Scientist: The target is a ferredoxin, with this sequence: MDPVYVILTSKPGVFRTEADQGAVDILETYDYAFYGRALAVYCIARLHGDTKLVVTEETPPYVVNRVPSKFLEKFASVEAARKELAHLTRFGSMESTLTLRPGAVAAEH

The starting binder is this nanobody: EVQLLESGGGEVQPGGSLRLSCAASGFLSNIVLDSWYRQAPGKQREWVSVISRRGITLYAESVKGRFTISRDNAKNTLYLQMSSLRAEDTAVYYCAKSLDYNSLSHADYWGQGTLVTVKP

In silico complex, binder last:
């Protein structure tokens, strides 16, 4: 099966997205900030098969939605997902940043 | 900027049908989700249906099998065909557009809404 990649979004204070560890591998995590405030967290992940994402609202009444992974836009490579992420964030304010978080596995050198 | 305008709301008897339309204008190239929401008087706004850029659709369980979302990209118009309407479907219906691939509870652009009333 060819690799399939997705972009998962969370927005601090608005909603949080979680996925089963066996269903996705998080490869890259980006912080998108506006004047130092976190506006979004984007994850580029490899999708291993059908799953449901758990999306939890972070304001009352804290609704939980289960989003089938078939709904997500699919990318054929990490580079394709990176290009899309750059496109999605190009309309931020002049004081916005997209910052790659260091990978946890990469910390082993 | 994105502007959204809903139309097609009105009064209908139980079991009836309506088709809602949402005309969009402005810069749409970053939009990845189109959706319909509704808000009944005194209730929280709730997700009804979404369609992704690739045409994948999802429906809230309460409307599955009765509502159909569709999109005409040439006209920048989103539709909601509502059938077998019930009293609990009475609400202001909003179209919305999102820059996020996976949120069913958040949208970045909202229309003004169109009222659907299903008489008891």
């Amino acid at each position: 099966m060819d690799p399939v990649y997705v972009i998962l979004t969370s927005k601090p204070g608005v909603f949080r997205t979680e996925a089963d560890q066996g269903a996705v591998d998080i490869l890259e995590t980006y912080d998108y900030a506006f004047y130092g405030r976190a506006l979004a967290v984007y994850c580029i992940a490899r999708l291993h098969g059908d799953t449901k994402l758990v999306v939890t609202e972070e304001t009352p009444p804290y609704v939980v939605n289960r989003v089938p992974s078939k709904f997500l836009e699919k990318f054929a490579s990490v580079e394709a997902a990176r290009k899309e992420l750059a496109h999605l964030t190009r309309f931020g304010s002049m004081e916005s940043t997209l910052t790659l978080r260091p990978g946890a596995v990469a910390a082993e050198h | 900027e994105v502007q959204l305008l809903e139309s097609g709301g009105g009064e209908v008897q139980p079991g009836g049908s309506l088709r809602l339309s949402c005309a969009a204008s402005g810069f749409l190239s970053n939009i990845v989700l189109d959706s319909w929401y509704r808000q009944a008087p005194g209730k929280q706004r709730e997700w009804v249906s979404v369609i992704s850029r690739r045409g994948i659709t999802l429906y809230a369980e309460s409307v599955k099998g009765r509502f159909t979302i569709s999109r005409d990209n040439a006209k920048n118009t989103l539709y909601l065909q509502m059938s077998s309407l019930r009293a609990e479907d009475t609400a202001v219906y909003y179209c919305a557009k999102s820059l996020d691939y996976n949120s069913l509870s958040h949208a970045d652009y909202w229309g003004q809404g169109t009222l659907v009333t299903v008489k008891p």

Numbering each chain sequentially rather than by an antibody scheme, how does the nanobody sit?

Colleague: Every structure and binding effect here is computed, not measured. The binder's CDR3 loop reaches target strand residues Ile7, Thr9, Lys11 and Phe15, with its Tyr101 also touching helical Glu84 and Leu88. CDR2 gathers around target Phe71, while CDR1 meets target His87 and Phe91. This design is our reference until another outranks it.

Scientist: Does the binder mutation p.Ile56Pro weaken binding?

Colleague: No, predicted binding looks unaffected, so the reference stays. At this CDR2 position, proline rests against target Phe71 as isoleucine does, apparently supplying enough nonpolar surface.

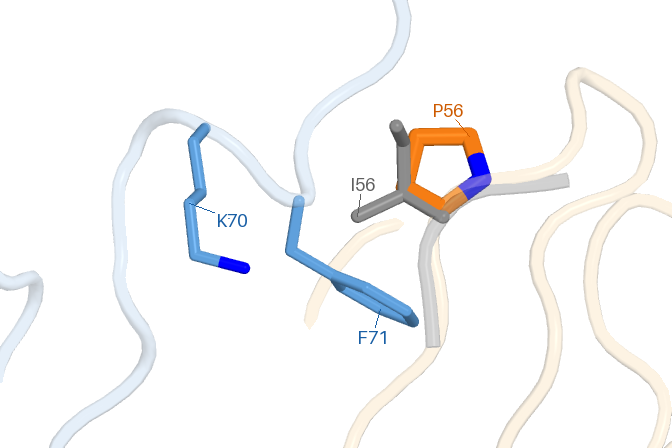
Binder mutation p.Ile56Pro, with the old side chain gray, the new one orange, and target Lys70 and Phe71 blue. Each close-up shows one of several predicted models, with close polar atoms joined by dashes; some don't hold up in repeat predictions, and the text doesn't count them.

Scientist: What is your best estimate: does p.Tyr101Asn with p.Leu104Thr strengthen, weaken or preserve binding?

Colleague: Weakens it greatly, by this estimate. In CDR3, Tyr101 contacts target Ile7 and Leu88 and hydrogen-bonds to Glu84, while binder Leu104 meets target Asn65 and Val67. Smaller polar residues plausibly sacrifice that packing, but this design cannot be placed reliably, so its contacts are unknown.

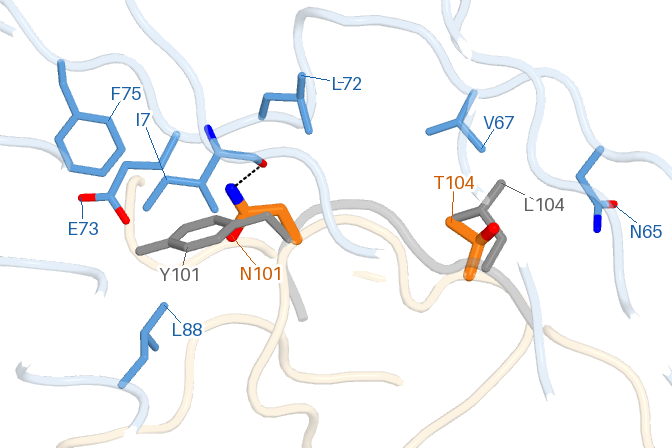
Mutations p.Tyr101Asn and p.Leu104Thr, with target Ile7, Asn65, Val67 and Leu88.

Scientist: What does p.Ser29Leu do to the strength of the complex?

Colleague: Weakens it, in the prediction. This CDR1 serine only grazes target His87, and leucine finds no lasting partner. The contacts don't explain the drop.

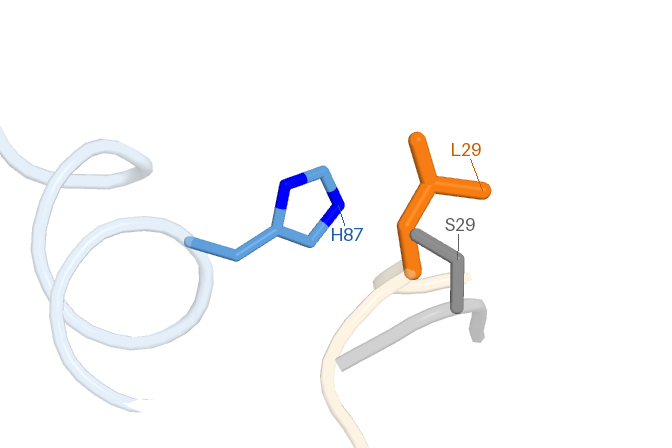
Mutation p.Ser29Leu, with target His87.

Scientist: Would the p.Asn102Leu design bind more weakly than the reference, or more strongly?

Colleague: Far more weakly, the prediction says. This CDR3 asparagine hydrogen-bonds to target Thr17 and the backbone of Thr9. Leucine touches target Leu8, Thr17, Leu53 and Leu72, but its side chain cannot hydrogen-bond, and the nonpolar contact seems a poor substitute.

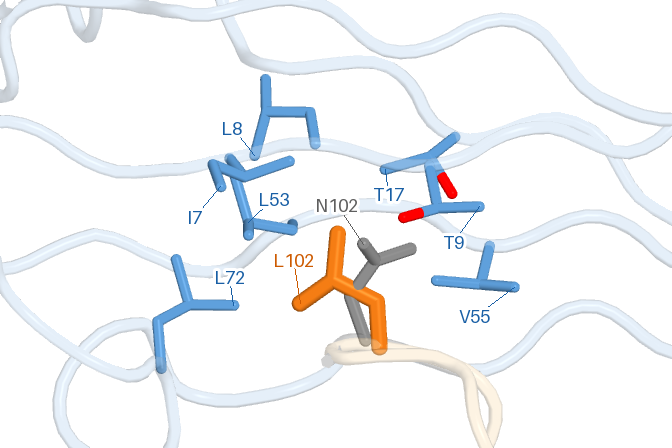
Mutation p.Asn102Leu, with target Leu8, Thr9, Thr17 and Leu53.

Scientist: Does p.Val32Glu weaken binding?

Colleague: Yes, predicted binding falls sharply. This CDR1 valine lightly brushes target Glu84 and Leu88. Glutamate brings a negative charge near target Glu73 and Glu84, so repulsion is the likely cause.

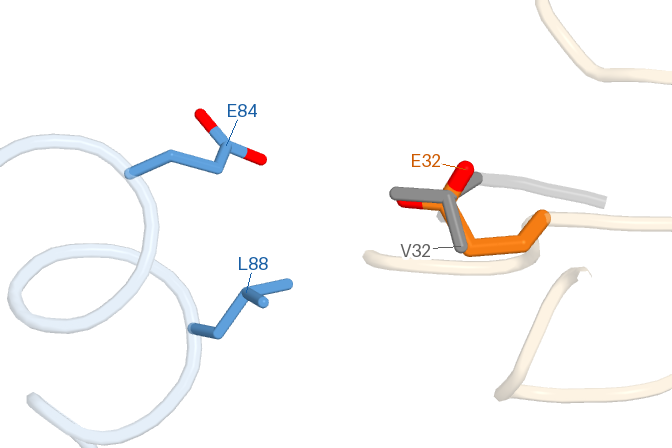
Mutation p.Val32Glu, with target Glu84 and Leu88.

Scientist: Could you estimate whether p.Ser52Asn strengthens, weakens or preserves binding?

Colleague: Strengthens it, by this estimate, and this design becomes the reference. Both CDR2 residues touch target Phe71, but the longer asparagine also hydrogen-bonds to its backbone, which may help. Binder Tyr101 gains a backbone hydrogen bond to target Thr9, although binder Asp100 loses its salt bridge to target Lys11.

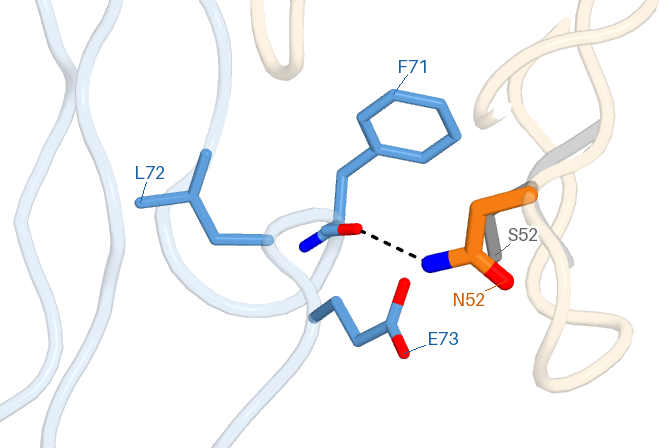
Mutation p.Ser52Asn, with target Phe71, Leu72 and Glu73.

Scientist: What do p.Asn30Met and p.Tyr101Lys together do to the complex?

Colleague: They are predicted to weaken it. In CDR1, methionine keeps the contact with target Leu88 and adds Phe91. Lysine forms salt bridges with target Glu73 and Glu84, but gives up tyrosine's contact with Leu88 and backbone bond to Thr9. Charge pairing may not repay those losses, though either mutation could be responsible.

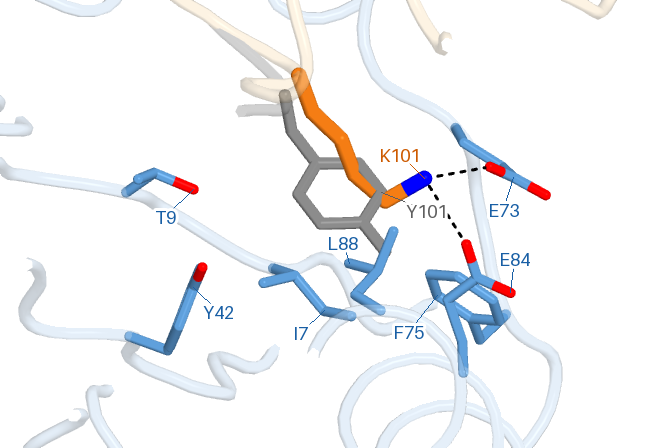
Mutation p.Tyr101Lys, with target Ile7, Glu73, Glu84 and Leu88.

Scientist: Would a design with p.Arg54Lys and p.Tyr101Leu be weaker than the reference, or stronger?

Colleague: Probably neither; predicted binding is roughly equal, and the reference stays. In CDR2, lysine touches target Glu73 as arginine does. Leucine loses tyrosine's hydrogen bonds but still lies against target Ile7 and Leu88, suggesting that hydrophobic bulk matters most there.

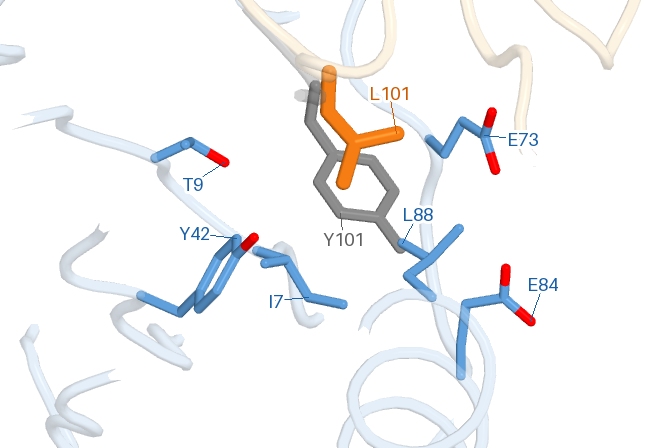
Mutation p.Tyr101Leu, with target Ile7, Glu84 and Leu88.

Scientist: Does p.Asp100Ser weaken binding?

Colleague: No, it strengthens predicted binding, and joins Asn52 in the reference. This CDR3 position keeps its contact with target Thr9 and loses Phe15, so added contacts aren't the explanation. Aspartate has no salt bridge in the previous reference, and serine may avoid the cost of partly burying an unpaired charge.

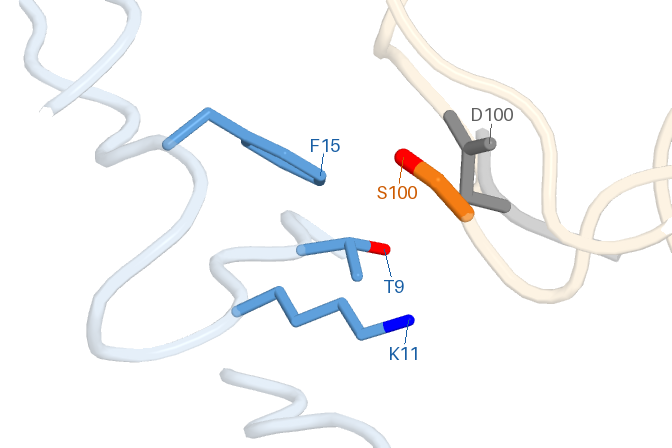
Mutation p.Asp100Ser, with target Thr9, Lys11 and Phe15.

Scientist: What is your best estimate for p.Ile56Thr with p.Asn102Asp?

Colleague: They weaken binding, by this estimate. Threonine still touches target Phe71, and aspartate retains the hydrogen bonds to target Thr9 and Thr17. A charge beside nonpolar target Leu8 may be costly, but the two mutations' effects cannot be separated.

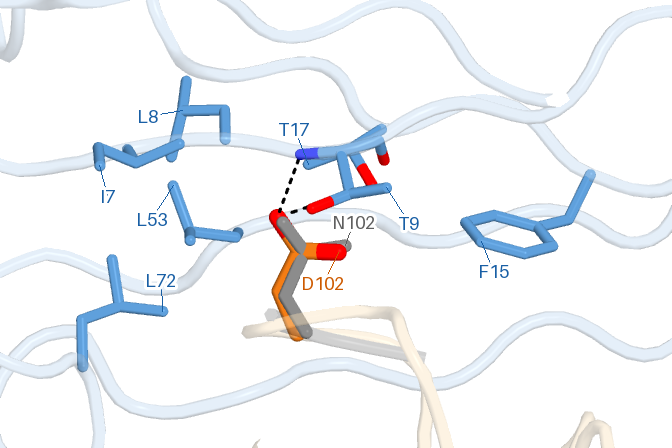
Mutation p.Asn102Asp, with target Leu8, Thr9 and Thr17.

Scientist: What do p.Asn52Ser and p.Leu99Arg do to the strength of the complex?

Colleague: Weaken it, as modelled. Serine loses the bond to target Phe71's backbone. In CDR3, Leu99 lies against target Leu39 and makes a backbone hydrogen bond with Tyr42. Arginine trades both for contact with target Phe91 and sits near Lys11, where the positive charges may repel.

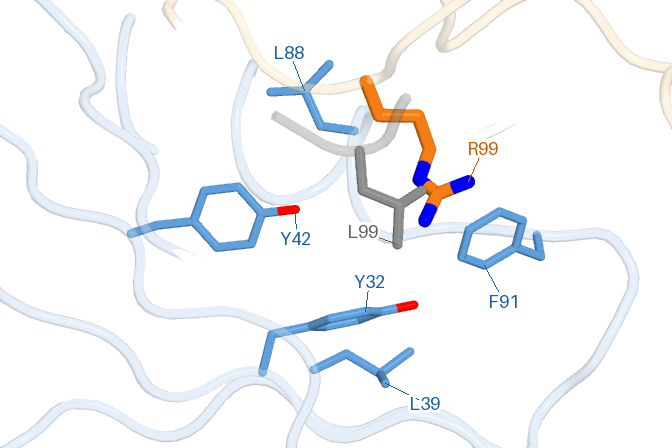
Mutation p.Leu99Arg, with target Leu39, Tyr42 and Phe91.

Scientist: Would the p.Ser29Ala design bind more weakly or more strongly?

Colleague: About equally, by the prediction, so the reference is unchanged. Alanine keeps serine's contact with target Phe91. The backbone hydrogen bond to target His87 disappears, but seems dispensable.

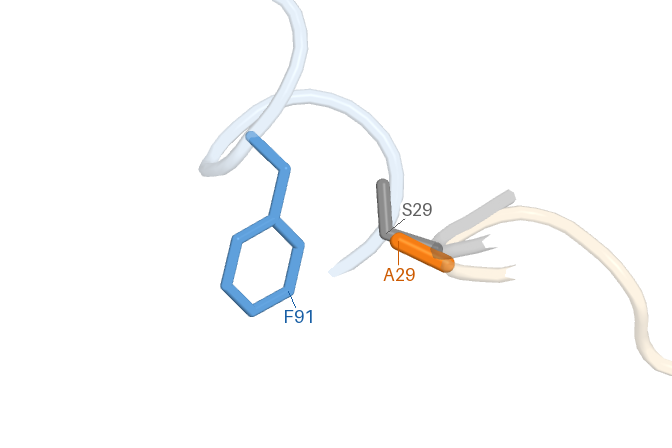
Mutation p.Ser29Ala, with target Phe91.

Scientist: Does p.Asn52Ser with p.Leu104Val weaken binding?

Colleague: No, the pair strengthens predicted binding, and both enter the reference. Serine now hydrogen-bonds to target Glu73 instead of Phe71. Leucine rests on target Val67, whereas the shorter valine only skims Val67 and Phe71. Binder Ile56 moves from target Phe71 to Glu73, and binder Arg54 gains target Phe75. That rearrangement may be the benefit, but neither mutation can take sole credit.

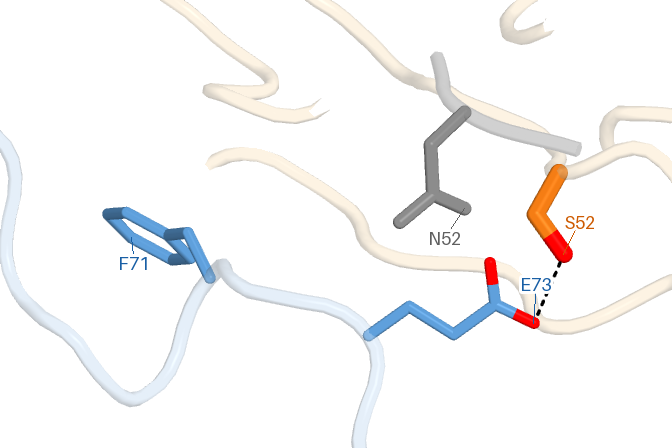
Mutation p.Asn52Ser, with target Phe71 and Glu73.

Scientist: Would you estimate that p.Leu99His with p.Val104Ile strengthens, weakens or preserves binding?

Colleague: Weakens it greatly, by this estimate. Isoleucine reaches target Asn65 and Val67. Histidine, like arginine earlier, meets target Phe91 and lacks leucine's contacts with Leu39 and Tyr42. This suggests binder Leu99 matters, although both replacements come with a second mutation.

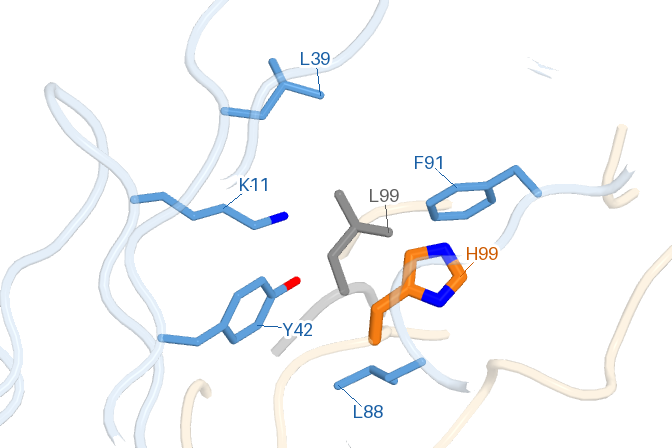
Mutation p.Leu99His, with target Leu39, Tyr42 and Phe91.

Scientist: What does p.His106Asp do to the complex?

Colleague: Weakens it severely, in the prediction. This CDR3 position still touches target Phe15 and even gains a salt bridge to Lys11. However, binder Ser103 loses its packing and hydrogen bond with target Phe71, so the new pairing may disturb the loop's fit.

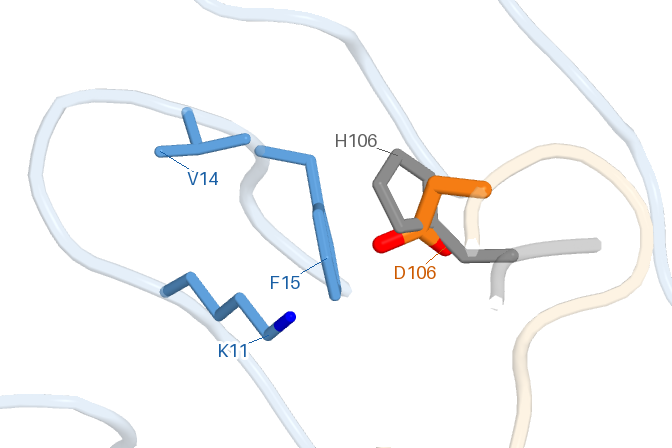
Mutation p.His106Asp, with target Lys11, Val14 and Phe15.

Scientist: Would the p.Tyr101Gln design be weaker than the reference, or stronger?

Colleague: Much weaker, as computed. Here tyrosine nestles among target Ile7, Tyr42, Glu84 and Leu85, with hydrogen bonds to Thr9 and Glu84. Glutamine touches only target Leu72. The nanobody shifts, and CDR1 loses contacts with target Tyr32 and Phe34, consistent with the removal of a hydrophobic anchor.

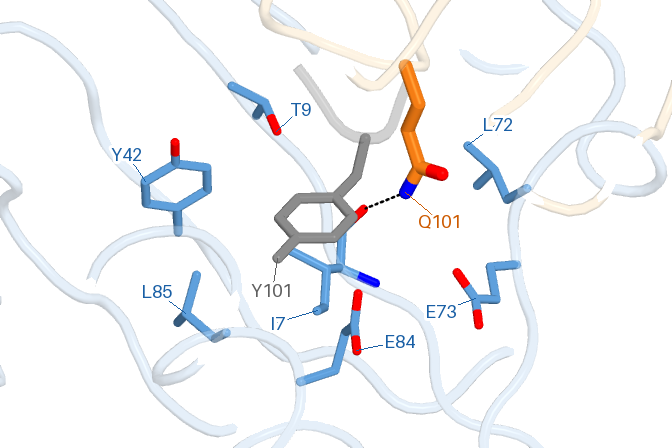
Mutation p.Tyr101Gln, with target Ile7, Tyr42, Leu72 and Glu84.

Scientist: Which design ranks highest overall?

Colleague: The one carrying p.Asp100Ser and p.Leu104Val, with position 52 back at serine. Its predicted binding is far better than the starting design's, and its interface is modelled with confidence. Its sequence is: EVQLLESGGGEVQPGGSLRLSCAASGFLSNIVLDSWYRQAPGKQREWVSVISRRGITLYAESVKGRFTISRDNAKNTLYLQMSSLRAEDTAVYYCAKSLSYNSVSHADYWGQGTLVTVKP

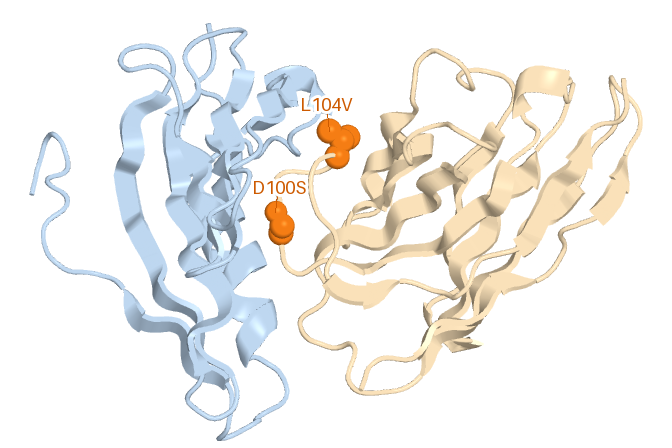
The whole final complex, target pale blue and binder pale orange, with binder Ser100 and Val104 as orange spheres.

Scientist: So what does this target want from a binder?

Colleague: The predictions favor a CDR3 that combines hydrophobic anchors with neutral hydrogen bonding. That means binder Leu99 against target Leu39, a large hydrophobic residue such as tyrosine at binder position 101 against target Ile7, and binder Asn102 bonding to target Thr9 and Thr17. They also favor serine over aspartate at 100, histidine at 106 beside target Phe15, and valine at 104 when paired with Ser52.

Around that core, binder Ser52, Arg53 and Arg54 offer polar or positive partners to target Glu73 and Glu84. Binder Trp47, Leu58 and Ser103 cover target Phe71, and CDR1 meets target Tyr32 and Phe34.

The predictions disfavor acidic residues at binder positions 32 and 106, leucine at 29 or 102, and polar replacements for the ring at 101. Less certainly, because the evidence comes from paired mutations, they also disfavor aspartate at 102 and arginine or histidine at 99.